Biochemist: The target is a Helicobacter glycosyltransferase, with this sequence: MQLPLISVITVVYNDITHIVETLDSVTAQDYPQIEYIIIDGASNDGTREKIMEYIVSNAVVDSRENTESQSRIYLTATHREKNFTFKFLSEADSGIYDAMNKGIDLATGEWCNFMNCGDRFYSSNTILELFTRFFVMCGGGGSSS

The starting minibinder is: MLRRVRVEVELESATLSVRFVVDEDGNVIYPEDVESDEEDEPVYVFFRRAGDRWEPYVFYGDEVVKVEVEVE

The predicted pose of the binder on its target:
Amino acid sequence: MQLPLISVITVVYNDITHIVETLDSVTAQDYPQIEYIIIDGASNDGTREKIMEYIVSNAVVDSRENTESQSRIYLTATHREKNFTFKFLSEADSGIYDAMNKGIDLATGEWCNFMNCGDRFYSSNTILELFTRFFVMCGGGGSSS
Amino acid sequence: MLRRVRVEVELESATLSVRFVVDEDGNVIYPEDVESDEEDEPVYVFFRRAGDRWEPYVFYGDEVVKVEVEVE
């Protein structure tokens, strides 16, 4: 059985002290297909730069778009070792729901989850265990032959 | 206009109180907060794509339920 693509969405604004923990928890997931979307509200405490360094250290950049003033940065990348993509958007927003909407607009997965900065998944197999159980419990229904 | 809706989620092992933000048509947009009468396990909310909508599912321990959100 092929597990569906999941879009994980992290929103963050000026939280340099917690951002890497959240990034690590998502990037460490052993789930086979993840699209990781990170929405930064134009942080000025180092958060924006830390995220970009993180992505470049783990992934090959596929595209990068910046406005002239760098008021908006959009970066996509593919993880070097697993079926895992990054989509990073940094620009001013009008609050957390605005940022979440931007994440939803970028999401292409059959499922999504909001893993906001300061939160984390319990372990590296959290998503895989949840979805393995889901398909066993809620099942593929009857097969037709 | 966005609205906040609190839903009681009944599981075999717990009752959770989950707050969602909904749009004008009643579509669930985001989880906002989760409260449990027991805090023994982490709670995860995942949304399943269904056409133009997202359907919320709550995962708690070994349990998962699809959440039905009613808009007043």
């Amino acid at each position: 059985m092929q597990l569906p693509l999941i879009s994980v969405i992290t929103v963050v604004y000026n939280d340099i002290t917690h951002i890497v923990e959240t990034l690590d928890s998502v990037t460490a997931q052993d789930y086979p297909q993840i699209e990781y979307i990170i929405i930064d509200g134009a942080s000025n405490d180092g958060t924006r730069e830390k995220i970009m360094e993180y992505i470049v250290s783990n992934a090959v950049v596929d595209s990068r778009e910046n406005t002239e003033s760098q008021s908006r940065i959009y970066l996509t990348a593919t993880h070097r070792e697993k079926n895992f993509t990054f989509k990073f958007l940094s620009e001013a927003d009008s609050g957390i729901y605005d940022a979440m909407n931007k994440g939803i607009d970028l999401a292409t997965g059959e499922w999504c989850n909001f893993m906001n900065c300061g939160d984390r998944f319990y372990s590296s197999n959290t998503i895989l265990e949840l979805f393995t159980r889901f398909f066993v419990m809620c099942g593929g229904g009857g097969s037709s032959s | 206009m966005l609205r906040r809706v609190r839903v009681e989620v009944e599981l075999e092992s717990a009752t959770l109180s989950v707050r969602f933000v909904v749009d004008e048509d009643g579509n669930v947009i985001y989880p906002e907060d989760v409260e449990s009468d027991e805090e023994d396990e982490p709670v995860y909310v995942f949304f399943r794509r269904a056409g133009d909508r997202w359907e919320p599912y709550v995962f708690y321990g070994d349990e998962v339920v699809k959440v039905e959100v009613e808009v007043e």

Structural biologist: All the structures and outcomes here are computed predictions, and none has been checked by experiment.

Biochemist: What do the binder substitutions Arg4Val, Tyr30Leu and Asp52Gly do in the first round?

Structural biologist: Predicted binding is about the same, so the starting design remains the incumbent. Leu30, on strand 3, keeps tyrosine's contact with target Tyr97, Met100 and Phe114, but loses Ile104 and the hydrogen bonds to Asn101 and the Tyr97 backbone. Binder positions 4 and 52 have little or no contact to lose.

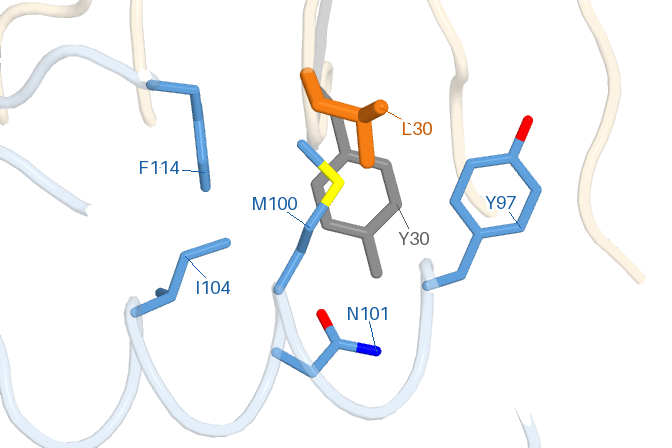
Tyr30Leu, old side chain gray and new orange, with target Tyr97, Met100, Asn101, Ile104 and Phe114 in blue. Only one of the repeated predictions is pictured each time, with dashes for its possible hydrogen bonds; only those that persist from model to model count as bonds in the text.

Biochemist: What about Ile29Leu, Glu32Met and Phe46Gln?

Structural biologist: That design comes out behind in the prediction. Phe46, on binder strand 4, fills a largely hydrophobic pocket. Glutamine still reaches target Trp111 and hydrogen-bonds to Asn113, but lets go of Ile6, Ile127, Leu130 and Phe131. That is the likely cost, though Met32 also gives up a hydrogen bond to target Tyr97.

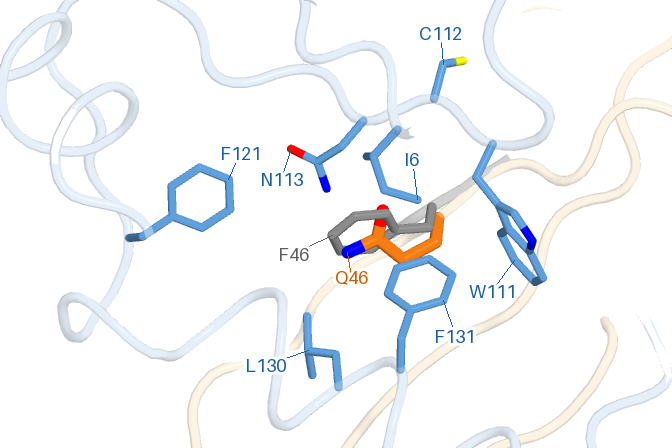
Phe46Gln with target Ile6, Trp111, Asn113, Leu130 and Phe131.

Biochemist: And Val64Trp alone?

Structural biologist: It is level with the incumbent by the score and is not kept. Valine, on strand 6, touches only target Phe134. Tryptophan extends to target Cys138 and Ser144 without evident benefit, while binder Phe59 loses target Phe131.

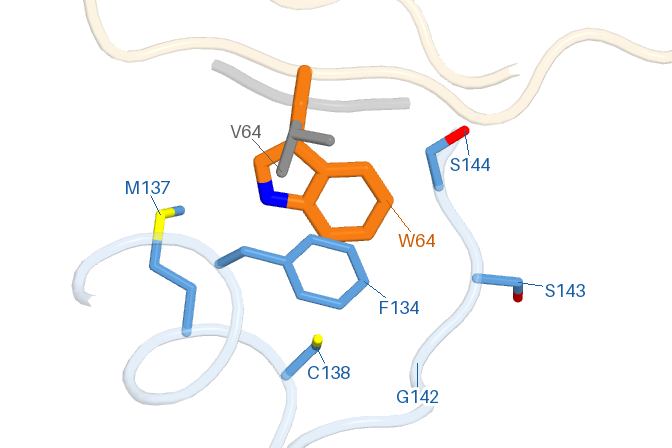
Val64Trp with target Phe134, Cys138 and Ser144.

Biochemist: How do Phe59Asn, Asp62Ser and Val64Phe fare together?

Structural biologist: Predicted binding is stronger, and this becomes the incumbent. Phe64 lies against target Trp111, Leu130, Phe131 and Phe134, taking over much of the hydrophobic patch that binder Phe59 covered from strand 5. The smaller Asn59 retains only target Leu130, and Ser62 gives up a salt bridge to target Arg133. The ring may fit better from position 64, but this round cannot separate the substitutions.

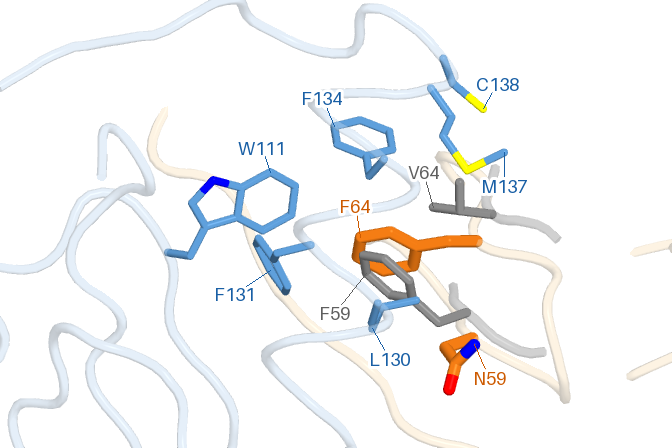
Val64Phe and Phe59Asn with target Trp111, Leu130, Phe131 and Phe134.

Biochemist: On that background, what happens with Arg49Lys, Tyr57Gln and Phe64Ile?

Structural biologist: The design falls far behind in the prediction. No reliable bound arrangement emerges, so the new contacts are unknown. Binder Tyr57 and Phe64 both rest on target Trp111 and Phe134 in the incumbent, and removing both rings plausibly undermines that patch.

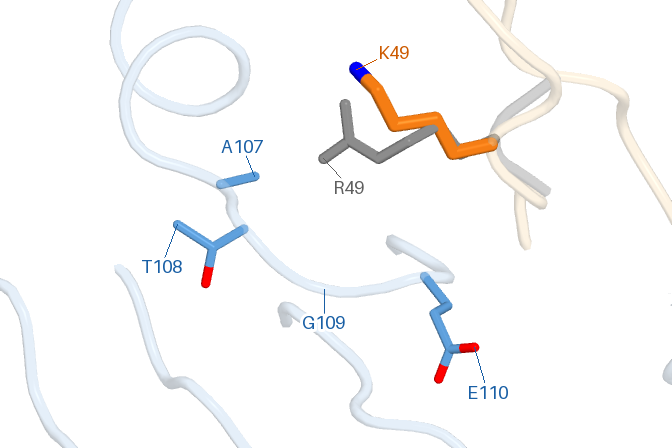
Arg49Lys with target Ala107, Thr108, Gly109 and Glu110.

Biochemist: What does Glu32Asp do?

Structural biologist: Predicted binding hardly changes, and Glu32 stays. The shorter acid on strand 3 loses the hydrogen bond to target Tyr97 and only grazes it, suggesting that this bond contributes little.

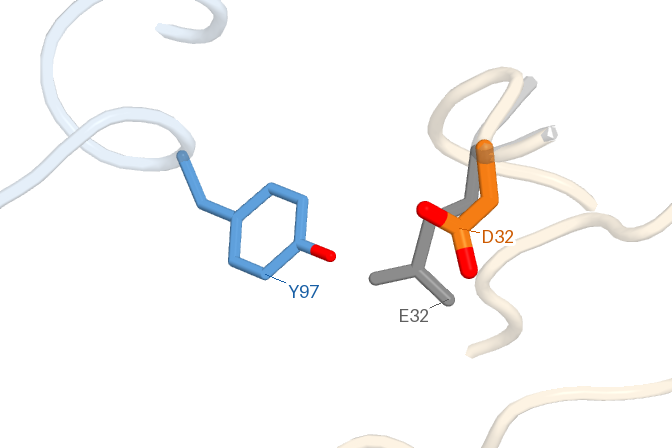
Glu32Asp with target Tyr97.

Biochemist: And Ile29Leu by itself?

Structural biologist: It comes out ahead in the prediction and is carried forward. Either side chain, on strand 3, merely brushes target Ile104 and Phe114, and binder Tyr30 loses its hydrogen bond to the target Tyr97 backbone, so the contacts do not explain the gain. It does suggest that the other substitutions caused the setback in round two.

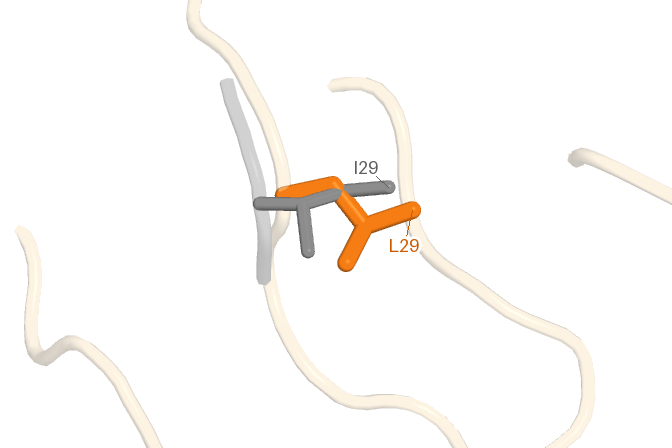
Ile29Leu, with no target residue near enough to draw.

Biochemist: How about Arg49Leu?

Structural biologist: The two designs are comparable by the score, so arginine remains. Leucine loses the hydrogen bonds to the backbone of target Ala107 and Gly109, but the main-chain bond between binder strand 4 and target Glu110 survives. Such pairing needs no particular side chain, which may explain the tolerance.

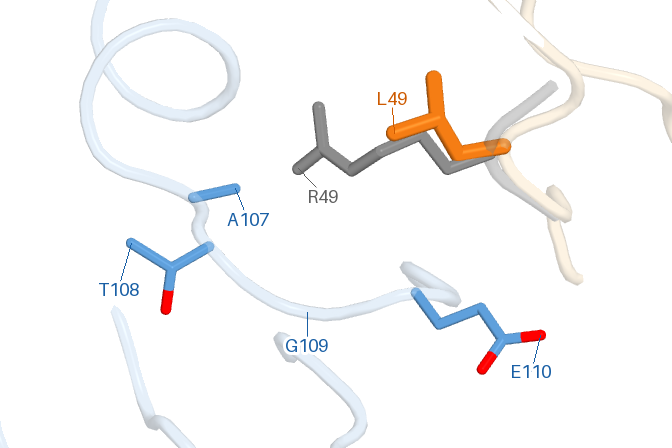
Arg49Leu with target Ala107, Gly109 and Glu110.

Biochemist: What about its neighbour, with Arg48Tyr?

Structural biologist: That is also a tie in the prediction, and the incumbent stands. Tyrosine stays against target Trp111 but loses the Glu110 salt bridge, the Phe135 contact and the hydrogen bond to the Gly140 backbone. Those interactions appear dispensable here.

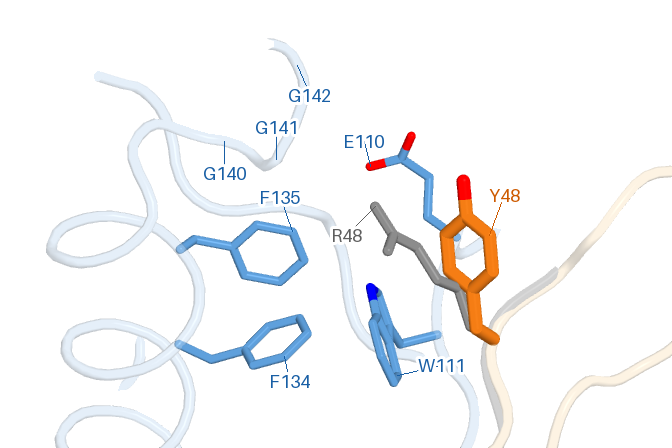
Arg48Tyr with target Glu110, Trp111, Phe135 and Gly140.

Biochemist: What comes of Glu32Arg, Phe46Tyr and Arg49Gly?

Structural biologist: Predicted binding is much weaker. The contacts hardly explain it: Arg32 still hydrogen-bonds to target Tyr97, Tyr46 keeps phenylalanine's partners, and Gly49 keeps the main-chain bond to target Glu110. The lost bonds to target Ala107, Gly109 and Gly140 look expendable from earlier rounds. Burying a hydroxyl in the hydrophobic pocket could be costly, as could loosening the strand with glycine, but neither is isolated.

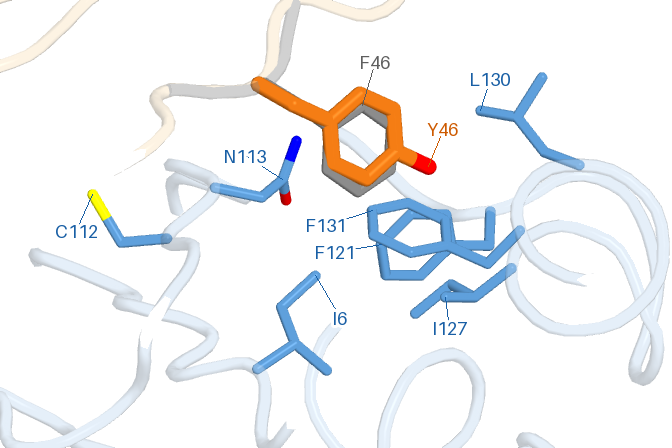
Phe46Tyr with target Ile6, Asn113, Ile127, Leu130 and Phe131.

Biochemist: And reversing a charge with Arg49Glu?

Structural biologist: There is no real difference by the score, and it is not adopted. Like leucine, glutamate drops the bonds to target Ala107 and Gly109 and preserves backbone pairing with Glu110. Even an acid beside that acidic target residue seems acceptable.

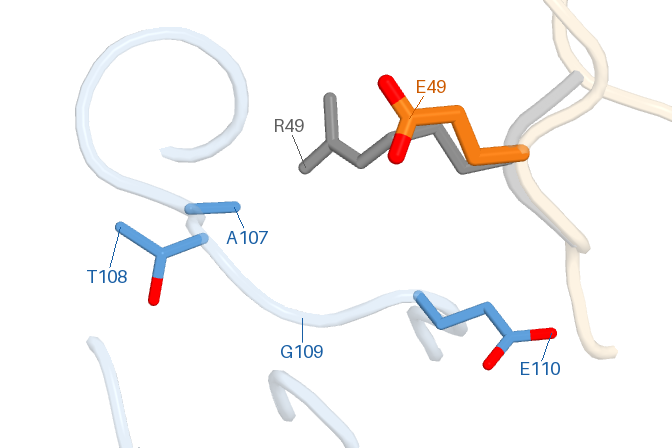
Arg49Glu with target Ala107, Gly109 and Glu110.

Biochemist: How does Phe64Arg compare?

Structural biologist: It is inferior by the score. Arginine still lies along target Trp111 and Phe134 but no longer reaches Leu130 or Phe131, and binder Tyr57 loses target Phe134. A flexible, charged side chain is probably a poor replacement for a ring on this nonpolar surface.

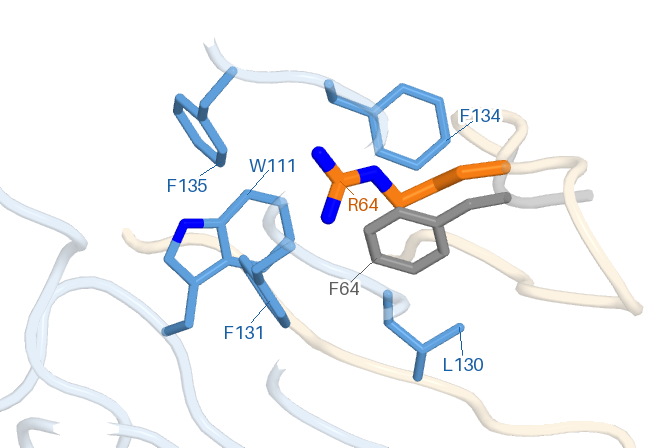
Phe64Arg with target Trp111, Leu130, Phe131 and Phe134.

Biochemist: What about combining Arg48Tyr, Tyr57His and Phe64Ile?

Structural biologist: The combination comes out far behind in the prediction. Ile64 makes no lasting contact, while His57 and Tyr48 touch only target Trp111. Since Arg48Tyr alone is neutral, suspicion falls on binder positions 57 and 64, both of which abandon target Phe134.

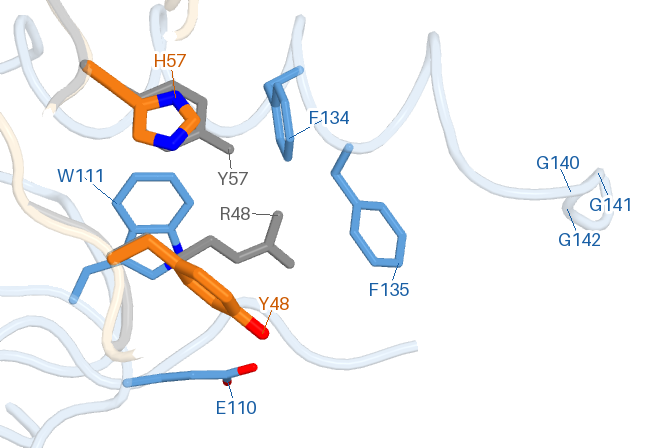
Arg48Tyr and Tyr57His with target Glu110, Trp111, Phe134 and Phe135.

Biochemist: And Phe64Ala?

Structural biologist: Predicted binding is weaker. The methyl group reaches target Phe134 but not Trp111, Leu130 or Phe131, and binder Arg48 loses target Phe135 and Gly140. As a single substitution, it supports a real contribution from the Phe64 ring.

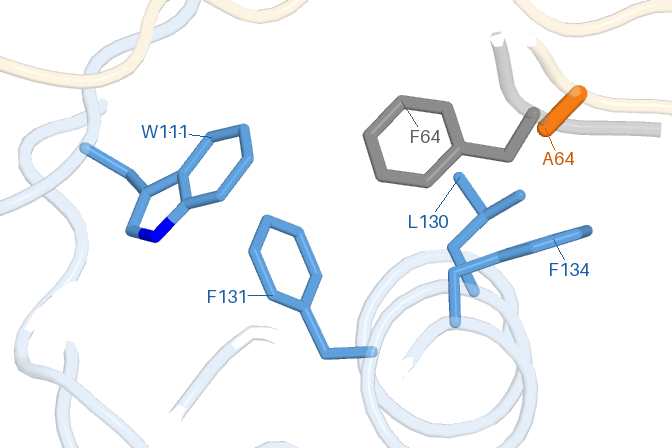
Phe64Ala with target Trp111, Leu130, Phe131 and Phe134.

Biochemist: Back on strand 3, what does Tyr30Ala do?

Structural biologist: By the score, it is inferior to the incumbent. Alanine touches target Met100 and Phe114 but loses Tyr97, Ile104 and the Asn101 hydrogen bond. Leucine also lacks that bond yet is tolerated in the first round, albeit alongside other substitutions, so lost bulk is the likelier cause.

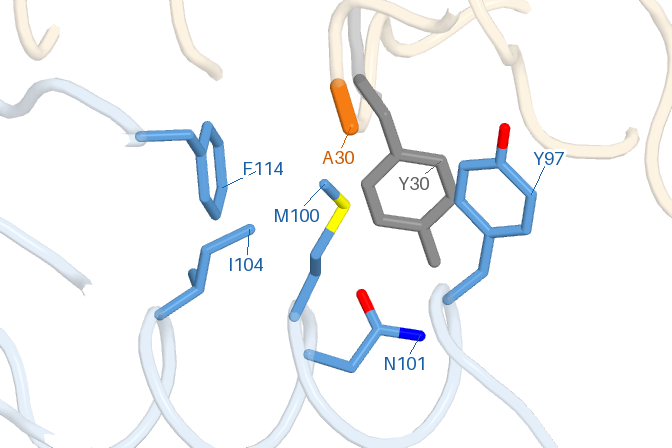
Tyr30Ala with target Tyr97, Met100, Asn101 and Ile104.

Biochemist: How does Arg49Asn fare?

Structural biologist: It draws level in the prediction, leaving the incumbent in place. Asparagine nestles against target Glu110 and keeps the main-chain bond, without arginine's bonds to target Ala107 and Gly109. Again the backbone seems to matter more than the side chain.

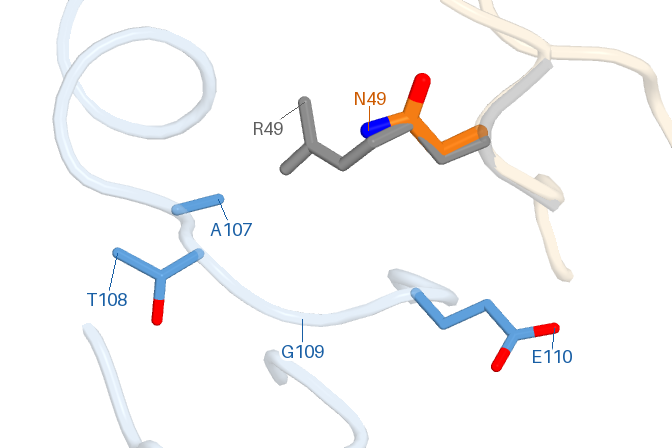
Arg49Asn with target Ala107, Gly109 and Glu110.

Biochemist: What happens with Tyr30Leu, Glu32Ile and Phe64Gln?

Structural biologist: Predicted binding is far weaker. Leu30 loses target Asn101 and Ile104, Ile32 leaves target Tyr97, and polar Gln64 retains only target Phe134. Losing the Phe64 ring probably accounts for part of the drop, and thinning the strand 3 contacts at the same time may compound it.

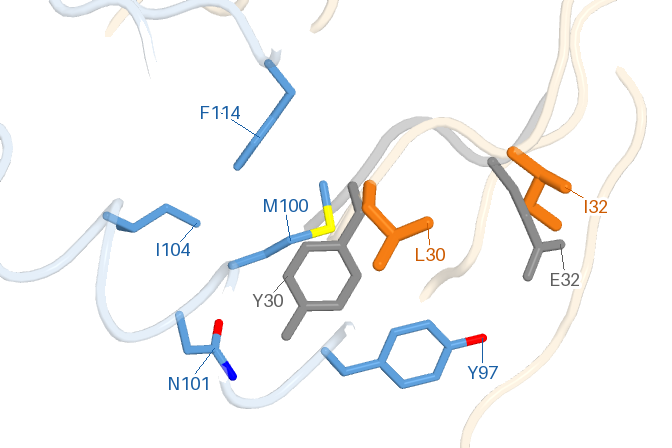
Tyr30Leu and Glu32Ile with target Tyr97, Met100, Asn101 and Ile104.

Biochemist: And Leu29Ile, Asn59Phe and Phe64Val?

Structural biologist: That design is greatly inferior by the score. It restores the starting sequence except for Ser62, so that serine alone seems unable to supply the earlier gains. Phe59 covers target Trp111, Leu130, Phe131 and Phe134, while Val64 touches only Phe134. Reaching the same residues from position 59 may be less effective, although losing Leu29 confounds the comparison.

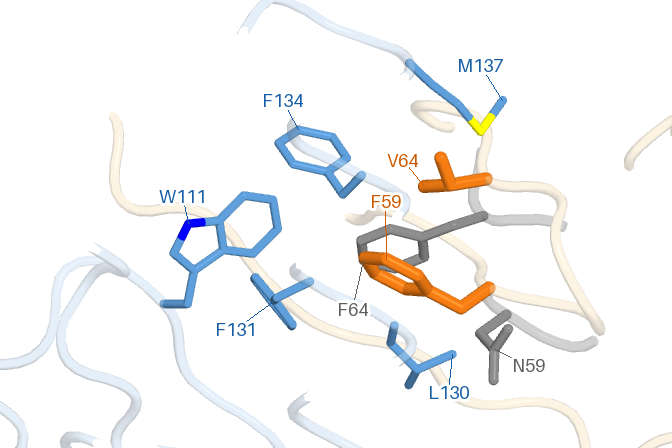
Phe64Val and Asn59Phe with target Trp111, Leu130, Phe131 and Phe134.

Biochemist: What does Asn27Val do?

Structural biologist: It comes out ahead in the prediction and becomes the incumbent. Neither residue in this binder loop makes persistent contact with the target, so the interface offers no direct explanation. An effect on the binder's own shape is possible, but that is conjecture.

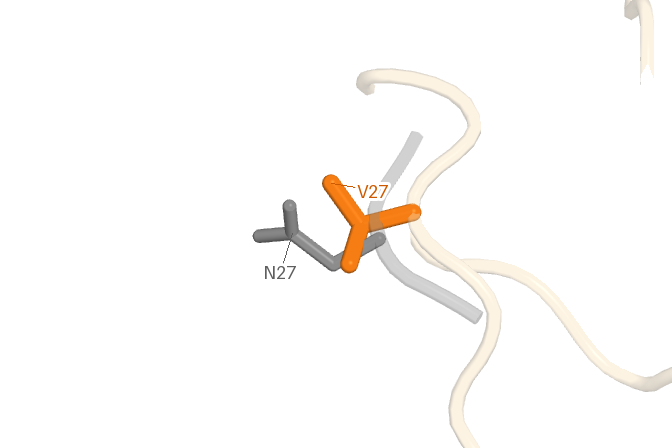
Asn27Val, with no target residue near enough to draw.

Biochemist: Which design is best overall?

Structural biologist: The one carrying Asn27Val, Ile29Leu, Phe59Asn, Asp62Ser and Val64Phe. Its predicted binding is far stronger than that of the starting design, and its interface is modelled with confidence.

Its sequence is: MLRRVRVEVELESATLSVRFVVDEDGVVLYPEDVESDEEDEPVYVFFRRAGDRWEPYVNYGSEFVKVEVEVE

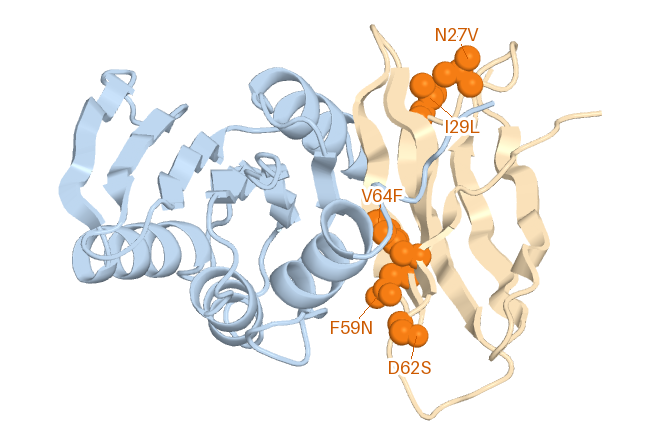
The whole final complex, target pale blue and binder pale orange, with side chains that differ from the start as orange spheres.

Biochemist: So what does this target want from a binder?

Structural biologist: The predictions favor a paired strand flanked by hydrophobic side chains. The backbone of binder Val45, Phe47 and Arg49 hydrogen-bonds to target Asn113, Cys112 and Glu110, respectively. Binder Phe46, Tyr57 and Phe64 together cover the patch formed by target Trp111, Leu130, Phe131 and Phe134. The clearest preference is for phenylalanine at 64, in designs with Asn59. Binder position 30 appears to need a bulky side chain against target Tyr97 and Met100.

Binder Leu29 and Val27 are favored despite little or no contact, whereas positions 32, 48 and 49 tolerate the single substitutions tried. The predictions argue against small or charged residues at 64 and against trimming 30 to alanine. Less certainly, since these changes come only in combinations, they also disfavor added polarity at 46, glycine at 49, and replacing Tyr57 and Phe64 together.